# Mutations at an antibody interface with a 4Fe-4S dicluster protein

A histidine sits in the middle of this site, in a loop just after a proline and a leucine, with basic, acidic and hydrophobic side chains nearby. The target is a 4Fe-4S dicluster domain-containing protein from Eubacteriales, and the binder is an antibody Fv.

Target sequence: MANEMNVQEEKTVYYILDNCTRCGRCAQKCPLHALVPRQGHYRIDLRFCDGCGICYDICPIGAVARESACKQET

Starting Fv: VH: EVQLVESGGGLVQPGGSLRLSCAASGFTSDLYVDHWVRQAPGKGLEWVASIGAYTGITSYADSVKGRFTISADTSKNTAYLQMNSLRAEDTAVYYCARLDVVYDSSGRFILKFYWGQGTLVTVSS VL: DIQMTQSPSSLSASVGDRVTITCRASQSVNDKYLAWYQQKPGKAPKLLIYSASNLASGVPSRFSGSRSGTDFTLTISSLQPEDFATYYCQQLGESASLTFGQGTKVELK

Here is the predicted structure of the unmutated complex.
């Protein structure tokens, strides 16, 4: 009964793969500035990201992935 | 209660410089982008610059590139606009605005804009 | 760059009239990045509609927003004395840029 307040908005989840060259194109273009530089490659801060997909579309080497519809837990 | 307060406006000669401040209070989220938006007397709203508080990434309108610099000090919850090489057409009320990312009671992702009261910059010879 | 062409630039109306204001985007815009504001002289803009169609907190239900293709519309179903103001659409774009329509001044007839 109290759990209705915990409903999360459904959105596409994007993440950065290991082949990222850290060129910065995605971070610059993000409408919400949700891409944070880290050692090695960018990381998407999912608290800021609304799942718009601009970073996925713009990456020249395909280093942005999206979560599949069938998630598996480990 | 959240609040944005601009300061630093005034009268300045063409070619001069001025620094605006936007002090934020009452915000609990660290998820935001700060903007400067200006309005010339009798005219519409014009975006000037944006900064992501967490990333430090900036962007500028073409009309101000190379002359204006947006910055932020997150420890003071304050954004700044350094305006150099001022021109008469820069005369305007300068608003700061904060884009905040919040989740409603249903868990929906919401973009909210908050606005300060504005500070007047007059560039006049 | 996305252009937002707002029309009309001004209109005269009476209390009780239905008022419609349109912003046309030069290309497709995501609904969640489109907002409508009201501004009165000497005051900061006030958010009316977010995500193209959602009423902001405390905004009367006579205000509504809608979309048809690249046309976004703000409607006031029955104009009230406090609604005489200037209205703007706003689009959030790439690089956290903002684009505003030119504004629509709603005046008492």

All structures and effects described here come from computation, and none is measured in the laboratory. Numbering is sequential along each chain and follows no antibody scheme. Antibody residues are marked VH or VL, and unmarked residues belong to the target.

In the starting model, CDR-H1 and CDR-H3 cover Leu32 and Phe48, CDR-H2 lies against Ala27, Gln28 and His33, and VL reaches Lys29, Pro31 and Asp50. Each candidate is built from and compared with the parent, the best design so far.

## 1. VH Leu31Phe, Gly52Tyr and Phe109Glu

This candidate is a far poorer predicted binder, with no reliable pose. In the parent, VH Leu31 rests against Arg47 and Phe48, VH Gly52 grazes His33, and VH Phe109 covers Leu32, Phe48, Cys49 and Asp50. Glutamate would bring a negative charge to that largely hydrophobic patch, next to an aspartate, while the two new rings may cause crowding. Their effects cannot be separated.

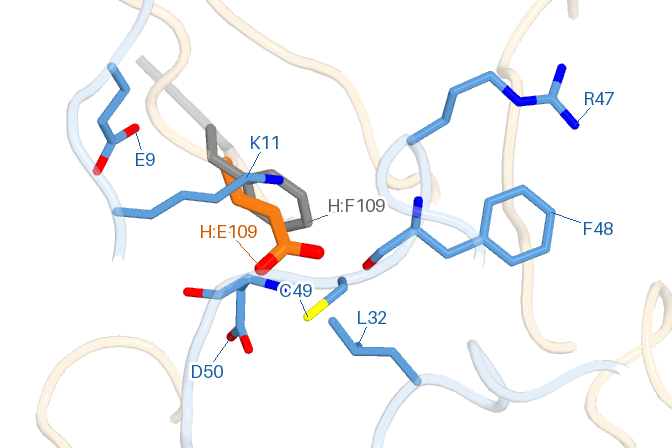
VH Phe109Glu overlaid on the parent's pose near Leu32, Phe48 and Asp50, with the old side chain gray, the new one orange and target residues blue. Dashes in these pictures mark polar contacts in a single prediction; the text follows the consensus of the predictions, so the two can differ.

## 2. VH Gly107Arg and VL Tyr33Asn

The pair is predicted to bind much worse, and its placement is uncertain. VL Tyr33 in CDR-L1 lies against Pro31 and hydrogen-bonds to Asp50, and asparagine may be too short to do either. VH Gly107 has no steady target contact, but replacing a glycine could reshape CDR-H3.

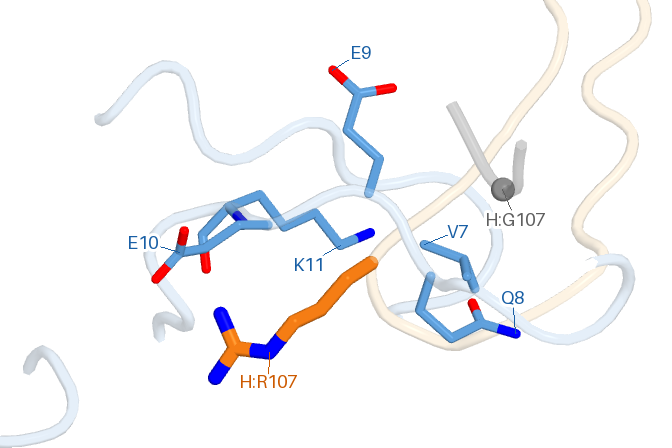
VH Gly107Arg overlaid on the parent's pose, with target residues Val7 through Lys11.

## 3. VH Phe109Arg

This single CDR-H3 mutation gives a poorer predicted binder that cannot be positioned with confidence. Arginine might seem a natural partner for Asp50, but the phenylalanine it replaces also covers Leu32, Phe48 and Cys49. The patch appears to prefer a nonpolar side chain to a charged one.

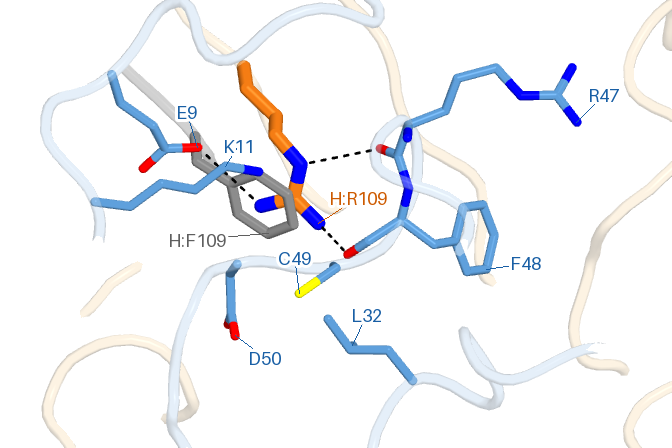
VH Phe109Arg with Leu32, Phe48, Cys49 and Asp50.

## 4. VH Val33Ile and VL Tyr33Arg

The candidate is predicted to bind better and becomes the parent. VH Ile33 in CDR-H1 keeps the contacts with Leu32 and His33, and its extra carbon may fill the space more closely. VL Arg33 still lies along Pro31 but lacks the tyrosine's hydrogen bond to Asp50, and VL Lys32 loses its salt bridge to that residue.

Elsewhere, VH Thr55 gains a hydrogen bond to His33, and VL Leu92 shifts from Pro31 to Leu32. A better fit around Leu32 and His33 may outweigh the polar losses, though neither mutation can be credited alone.

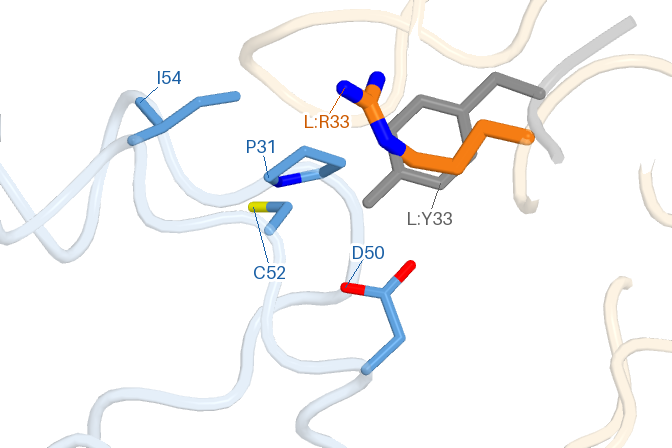
VL Tyr33Arg with Pro31, Asp50, Cys52 and Ile54.

## 5. VH Thr55Ser and VL Ala96Pro

A far poorer predicted binder results, without a dependable model of the complex. Both parent residues touch His33, VH Thr55 from CDR-H2 with a hydrogen bond and VL Ala96 from CDR-L3. Serine keeps the hydroxyl, whereas proline removes a backbone NH and restricts the loop. Proline is the more drastic change, but this pair alone cannot establish the cause.

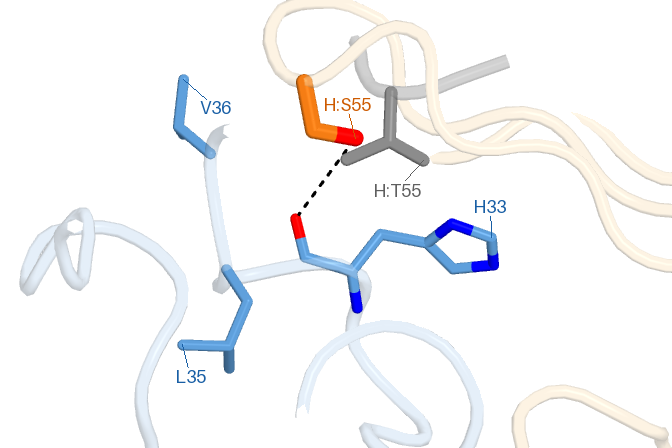
VH Thr55Ser with His33, Leu35 and Val36.

## 6. VH Ile57Lys and VL Ser95Thr

Together these mutations are predicted to bind far worse, and no clear binding mode emerges. VH Ile57 in CDR-H2 sits against Ala27, Gln28 and His33, where lysine would replace a compact hydrophobic group with a flexible charged one. VL Ser95 hydrogen-bonds to the backbone of Gln28 and pairs main chain to main chain with Lys29. Threonine's added methyl could disturb that close approach.

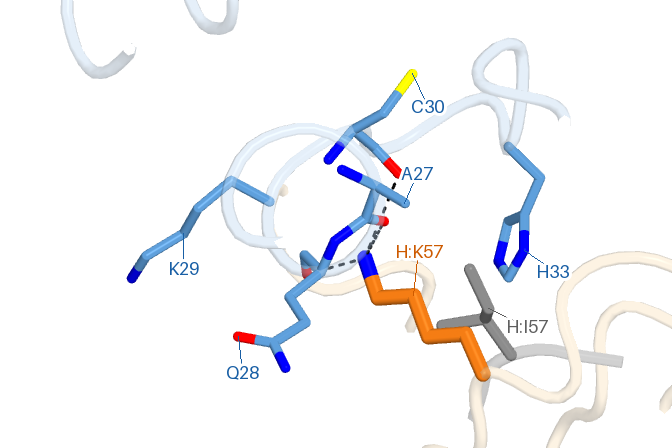
VH Ile57Lys with Ala27, Gln28 and His33.

## 7. VH Ile51Glu and Arg108Lys

Predicted binding is essentially unchanged, so the parent stays. VH Glu51 only brushes His33, as the isoleucine does, and VH Lys108 gives up the arginine's marginal contact with Glu9. VH Ser59 gains a hydrogen bond to Gln28 without a net benefit. Both mutated positions appear peripheral to this interface.

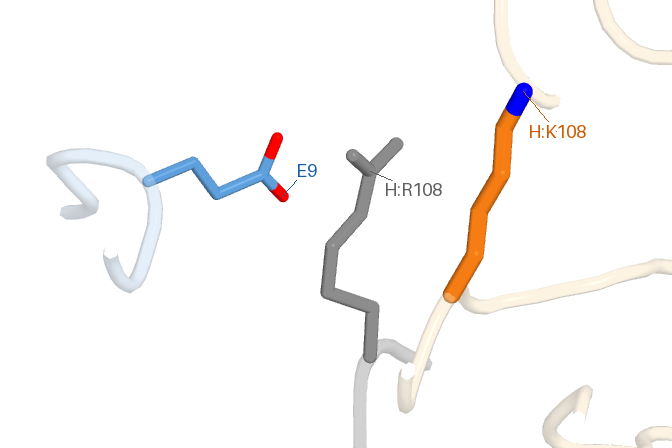
VH Arg108Lys with Glu9.

## 8. VH Tyr54Asp, VH Ile57Tyr and VL Ala96Glu

This combination is a much poorer predicted binder with an unresolved pose. In the parent, VH Tyr54 contacts Val36 and Phe48 and hydrogen-bonds to Arg38, and aspartate offers little of that nonpolar surface. The other two mutations put larger side chains beside His33, one of them charged. Lost packing and crowding are both plausible causes.

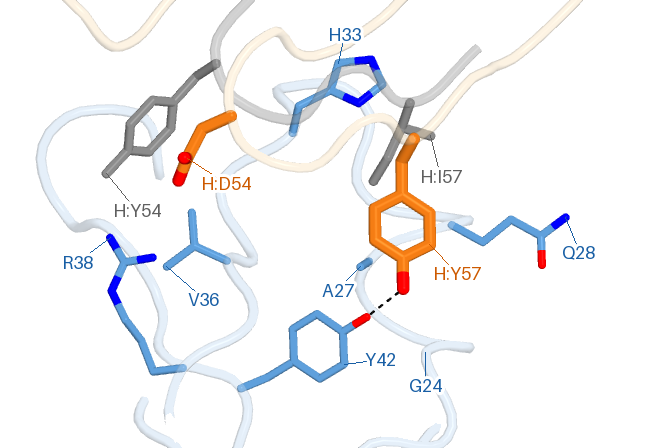
VH Ile57Tyr and Tyr54Asp with Ala27, Gln28, His33, Val36 and Arg38.

## 9. VL Ala96Pro

On its own, this mutation is predicted to bind far worse and leaves no trustworthy pose. It is therefore sufficient to account for candidate 5. The alanine touches His33 and directly follows VL Ser95, so proline probably distorts the stretch of CDR-L3 that bonds to the target's backbone.

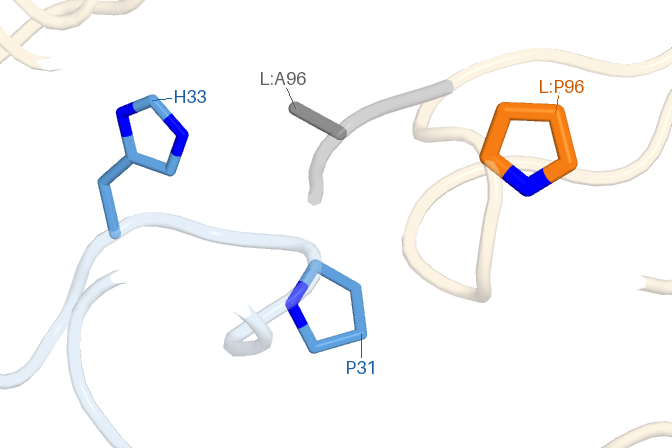
VL Ala96Pro overlaid on the parent's pose, with Pro31 and His33.

## 10. VH Tyr54Ile, Ser106Val and Phe109Met

The three mutations yield a better predicted binder, and all are carried forward. VH Ile54 retains Phe48 but gives up Val36 and the hydrogen bond to Arg38. VH Met109 retains Phe48, Cys49 and Asp50 but not Leu32, and VH Val106, like the serine, makes no steady contact. Hydrogen bonds from VH Gly52 and VH Thr55 to His33 also disappear.

These losses do not explain the gain. The result does show that aliphatic side chains can stand in for both aromatic rings beside Phe48.

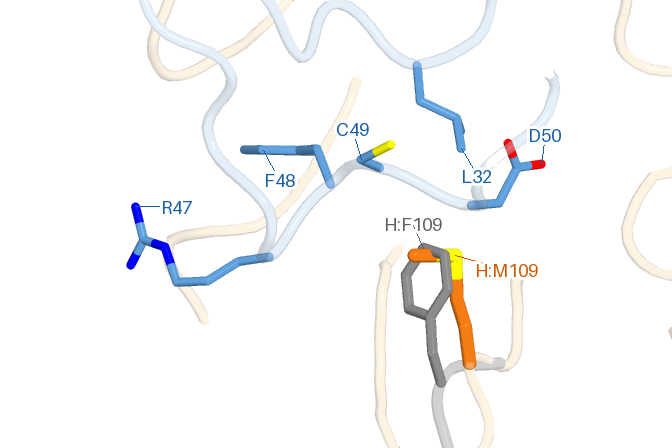
VH Phe109Met with Leu32, Phe48, Cys49 and Asp50.

## 11. VL Glu94Gly

With this mutation the Fv is predicted to bind worse. The glutamate in CDR-L3 forms a salt bridge with Lys29 and leans on Ile54, whereas glycine only skims Lys29 and Pro31. The missing charge pair and packing probably account for the decline, perhaps along with a looser loop.

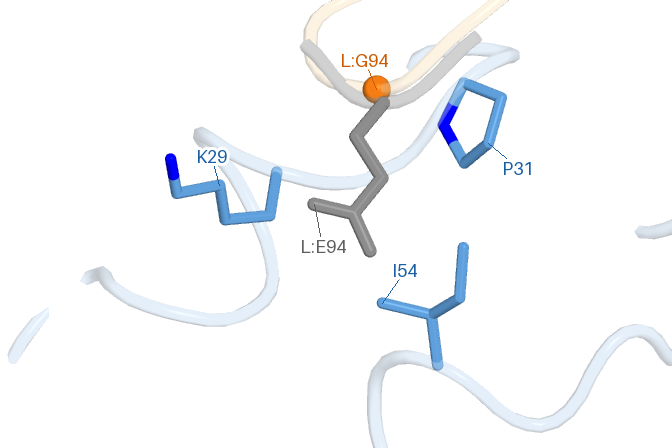
VL Glu94Gly with Lys29, Pro31 and Ile54.

## 12. VH Ile33Val and VL Gly93Ile

The candidate is a poorer predicted binder. Back at valine, VH position 33 keeps only faint contact with Leu32 and His33. VL Ile93 reaches Pro31 no better than glycine does, and the neighboring VL Glu94 loses its contact with Ile54. This is consistent with a preference for VH Ile33, although a disturbed CDR-L3 could also be responsible.

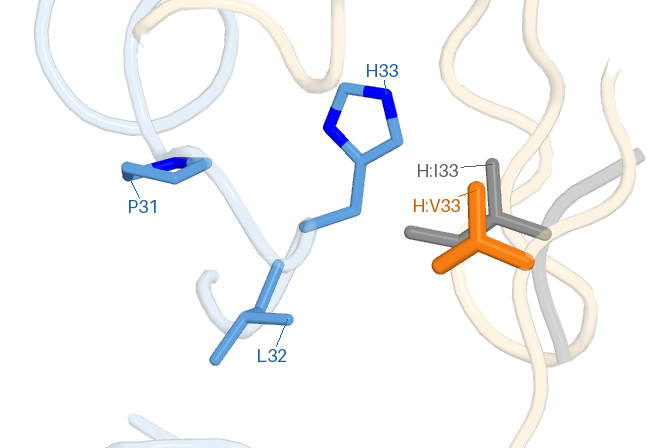
VH Ile33Val with Pro31, Leu32 and His33.

## 13. VH Ser59Asp, VH Tyr103Leu and VL Ala96Thr

This set is predicted to bind much worse. VH Tyr103 in CDR-H3 lies along Arg47 and hydrogen-bonds to its backbone, while leucine has no hydroxyl and scarcely reaches it. VH Asp59 remains marginal near Gln28.

VL Thr96 still touches His33, but VL Glu94 loses both Lys29 and Ile54, and VL Ser95 loses its bond to Gln28. The branched threonine may displace CDR-L3. A restored hydrogen bond from VH Thr55 to His33 does not compensate.

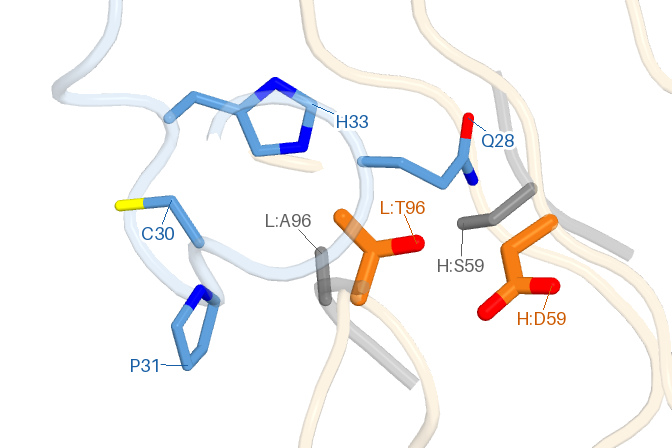
VL Ala96Thr and VH Ser59Asp with Gln28, Cys30, Pro31 and His33.

## 14. VH Leu31Val, Ile33Trp and Gly52Ile

The outcome is a far poorer predicted binder with no convincing placement. Valine shortens the side chain that meets Arg47 and Phe48, while tryptophan and isoleucine add considerable bulk near Leu32 and His33. Crowding is a reasonable inference, and candidate 1 also enlarges VH Gly52, but neither candidate isolates that change.

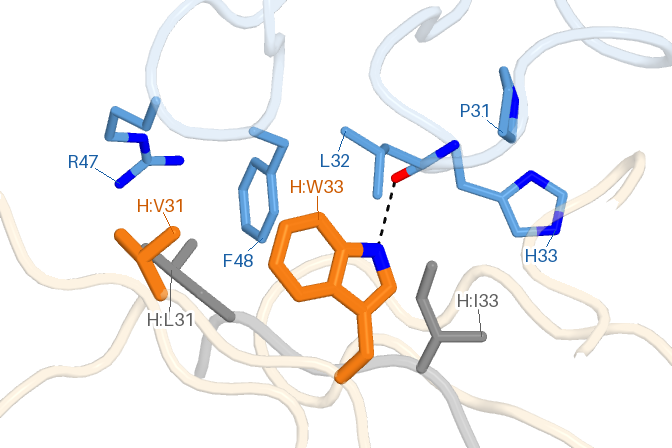
VH Ile33Trp and Leu31Val with Leu32, His33, Arg47 and Phe48.

## 15. VH Thr55Ser

Made alone, this mutation gives a better predicted binder and defines the new parent. The threonine rests against His33 and Val36, whereas serine keeps Val36 and hydrogen-bonds to the backbone of His33. VL Ala96 gains a main-chain hydrogen bond with Cys30, while VH Ile33 loses contact with His33.

Removing a methyl group may let the target loop settle more favorably between VH and VL. In candidate 5, on an earlier parent, any such benefit is presumably masked by the proline.

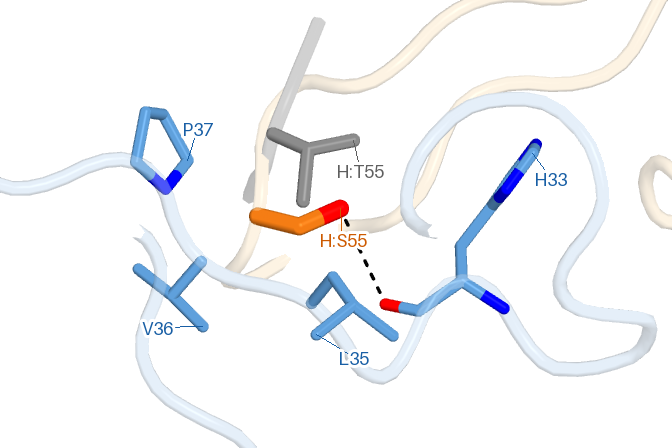
VH Thr55Ser with His33, Leu35, Val36 and Pro37.

## 16. VH Thr58Asn and VL Ala96Leu

These mutations are predicted to bind far worse, and the model cannot settle on a pose. VH Thr58 bonds to Gln28 through its backbone, which asparagine could in principle preserve. VL Ala96 is close enough to the target to bond with Cys30 and touch His33, so leucine may not fit. That reading agrees with the other replacements of this alanine, though the asparagine may contribute.

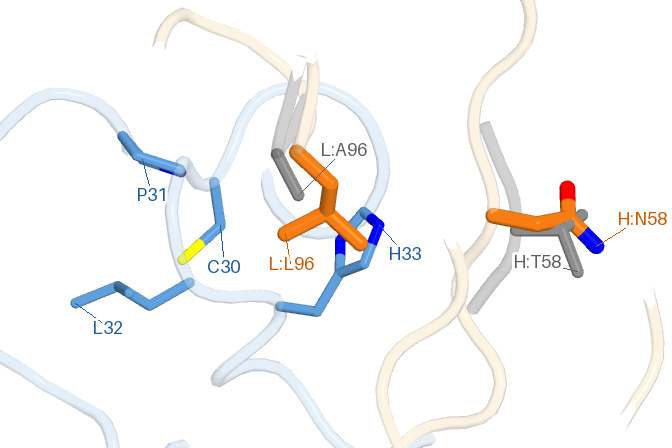
VL Ala96Leu and VH Thr58Asn overlaid on the parent's pose, with Cys30 through His33.

## 17. VH Ile57Arg, VH Leu99Arg and VL Gly93Leu

The candidate is a much poorer predicted binder and has no credible pose. In the parent, VH Ile57 contacts Ala27 and His33, VH Leu99 grazes Leu32, and VL Gly93 grazes Pro31. The arginines would bring charge to largely nonpolar contacts, and leucine could restrict CDR-L3. The share of each remains unknown.

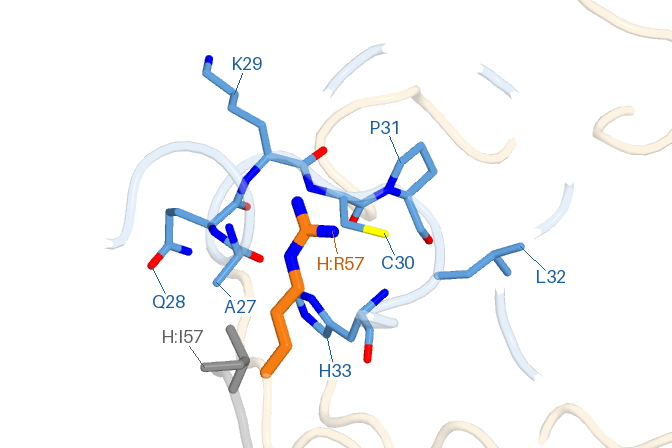
VH Ile57Arg overlaid on the parent's pose, with Ala27 through His33.

## The resulting design

Candidate 15 is the best overall and is predicted to bind far better than the starting Fv, with moderate confidence in the modelled interface. It carries VH Val33Ile, Tyr54Ile, Thr55Ser, Ser106Val and Phe109Met, together with VL Tyr33Arg.

Final Fv: VH: EVQLVESGGGLVQPGGSLRLSCAASGFTSDLYIDHWVRQAPGKGLEWVASIGAISGITSYADSVKGRFTISADTSKNTAYLQMNSLRAEDTAVYYCARLDVVYDSVGRMILKFYWGQGTLVTVSS VL: DIQMTQSPSSLSASVGDRVTITCRASQSVNDKRLAWYQQKPGKAPKLLIYSASNLASGVPSRFSGSRSGTDFTLTISSLQPEDFATYYCQQLGESASLTFGQGTKVELK

Its model includes contacts not seen when those mutations first enter. VL Arg33 forms a salt bridge with Asp50, VH Val106 touches Val7, and VH Met109 reaches Leu32.

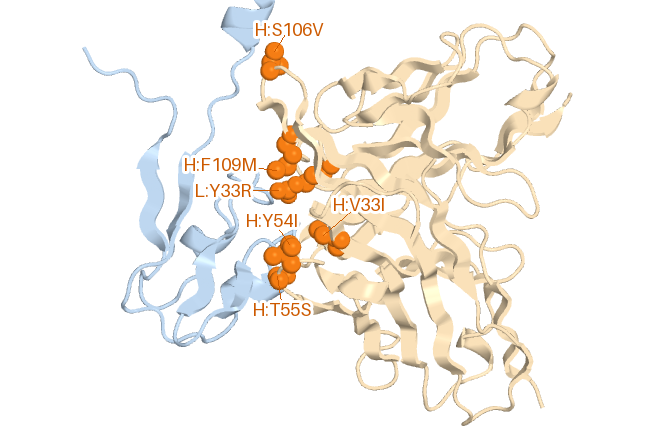
The final complex, with the target pale blue, the Fv pale orange and side chains that differ from the start as orange spheres.

## What the target wants from a binder

The predictions favor nonpolar side chains over Leu32 and Phe48, supplied here by VH Leu31, Ile33, Ile54, Val101, Met109 and Leu111 and by VL Leu92. Methionine or phenylalanine serves at VH 109, while charge there is disfavored even with Asp50 adjacent.

Around His33, they favor small residues: serine at VH 55, alanine at VL 96 and probably glycine at VH 52. These appear to leave room for hydrogen bonds to the target's backbone, which VL Ser95 also supplies at Gln28 and Lys29. VH 57 seems best left as isoleucine, against Ala27 and His33.

Charge is favored at the rim, where VL Glu94 pairs with Lys29 and VL Arg33 with Asp50, and VH Tyr103 adds a hydrogen bond to the backbone of Arg47. The clearest changes to avoid, each tested alone, are proline at VL 96, arginine at VH 109 and glycine at VL 94. Large or charged residues at VH 52, VH 57 and VL 96, and replacements of VL Gly93, also accompany poorer predicted binding, though only in combination with other mutations.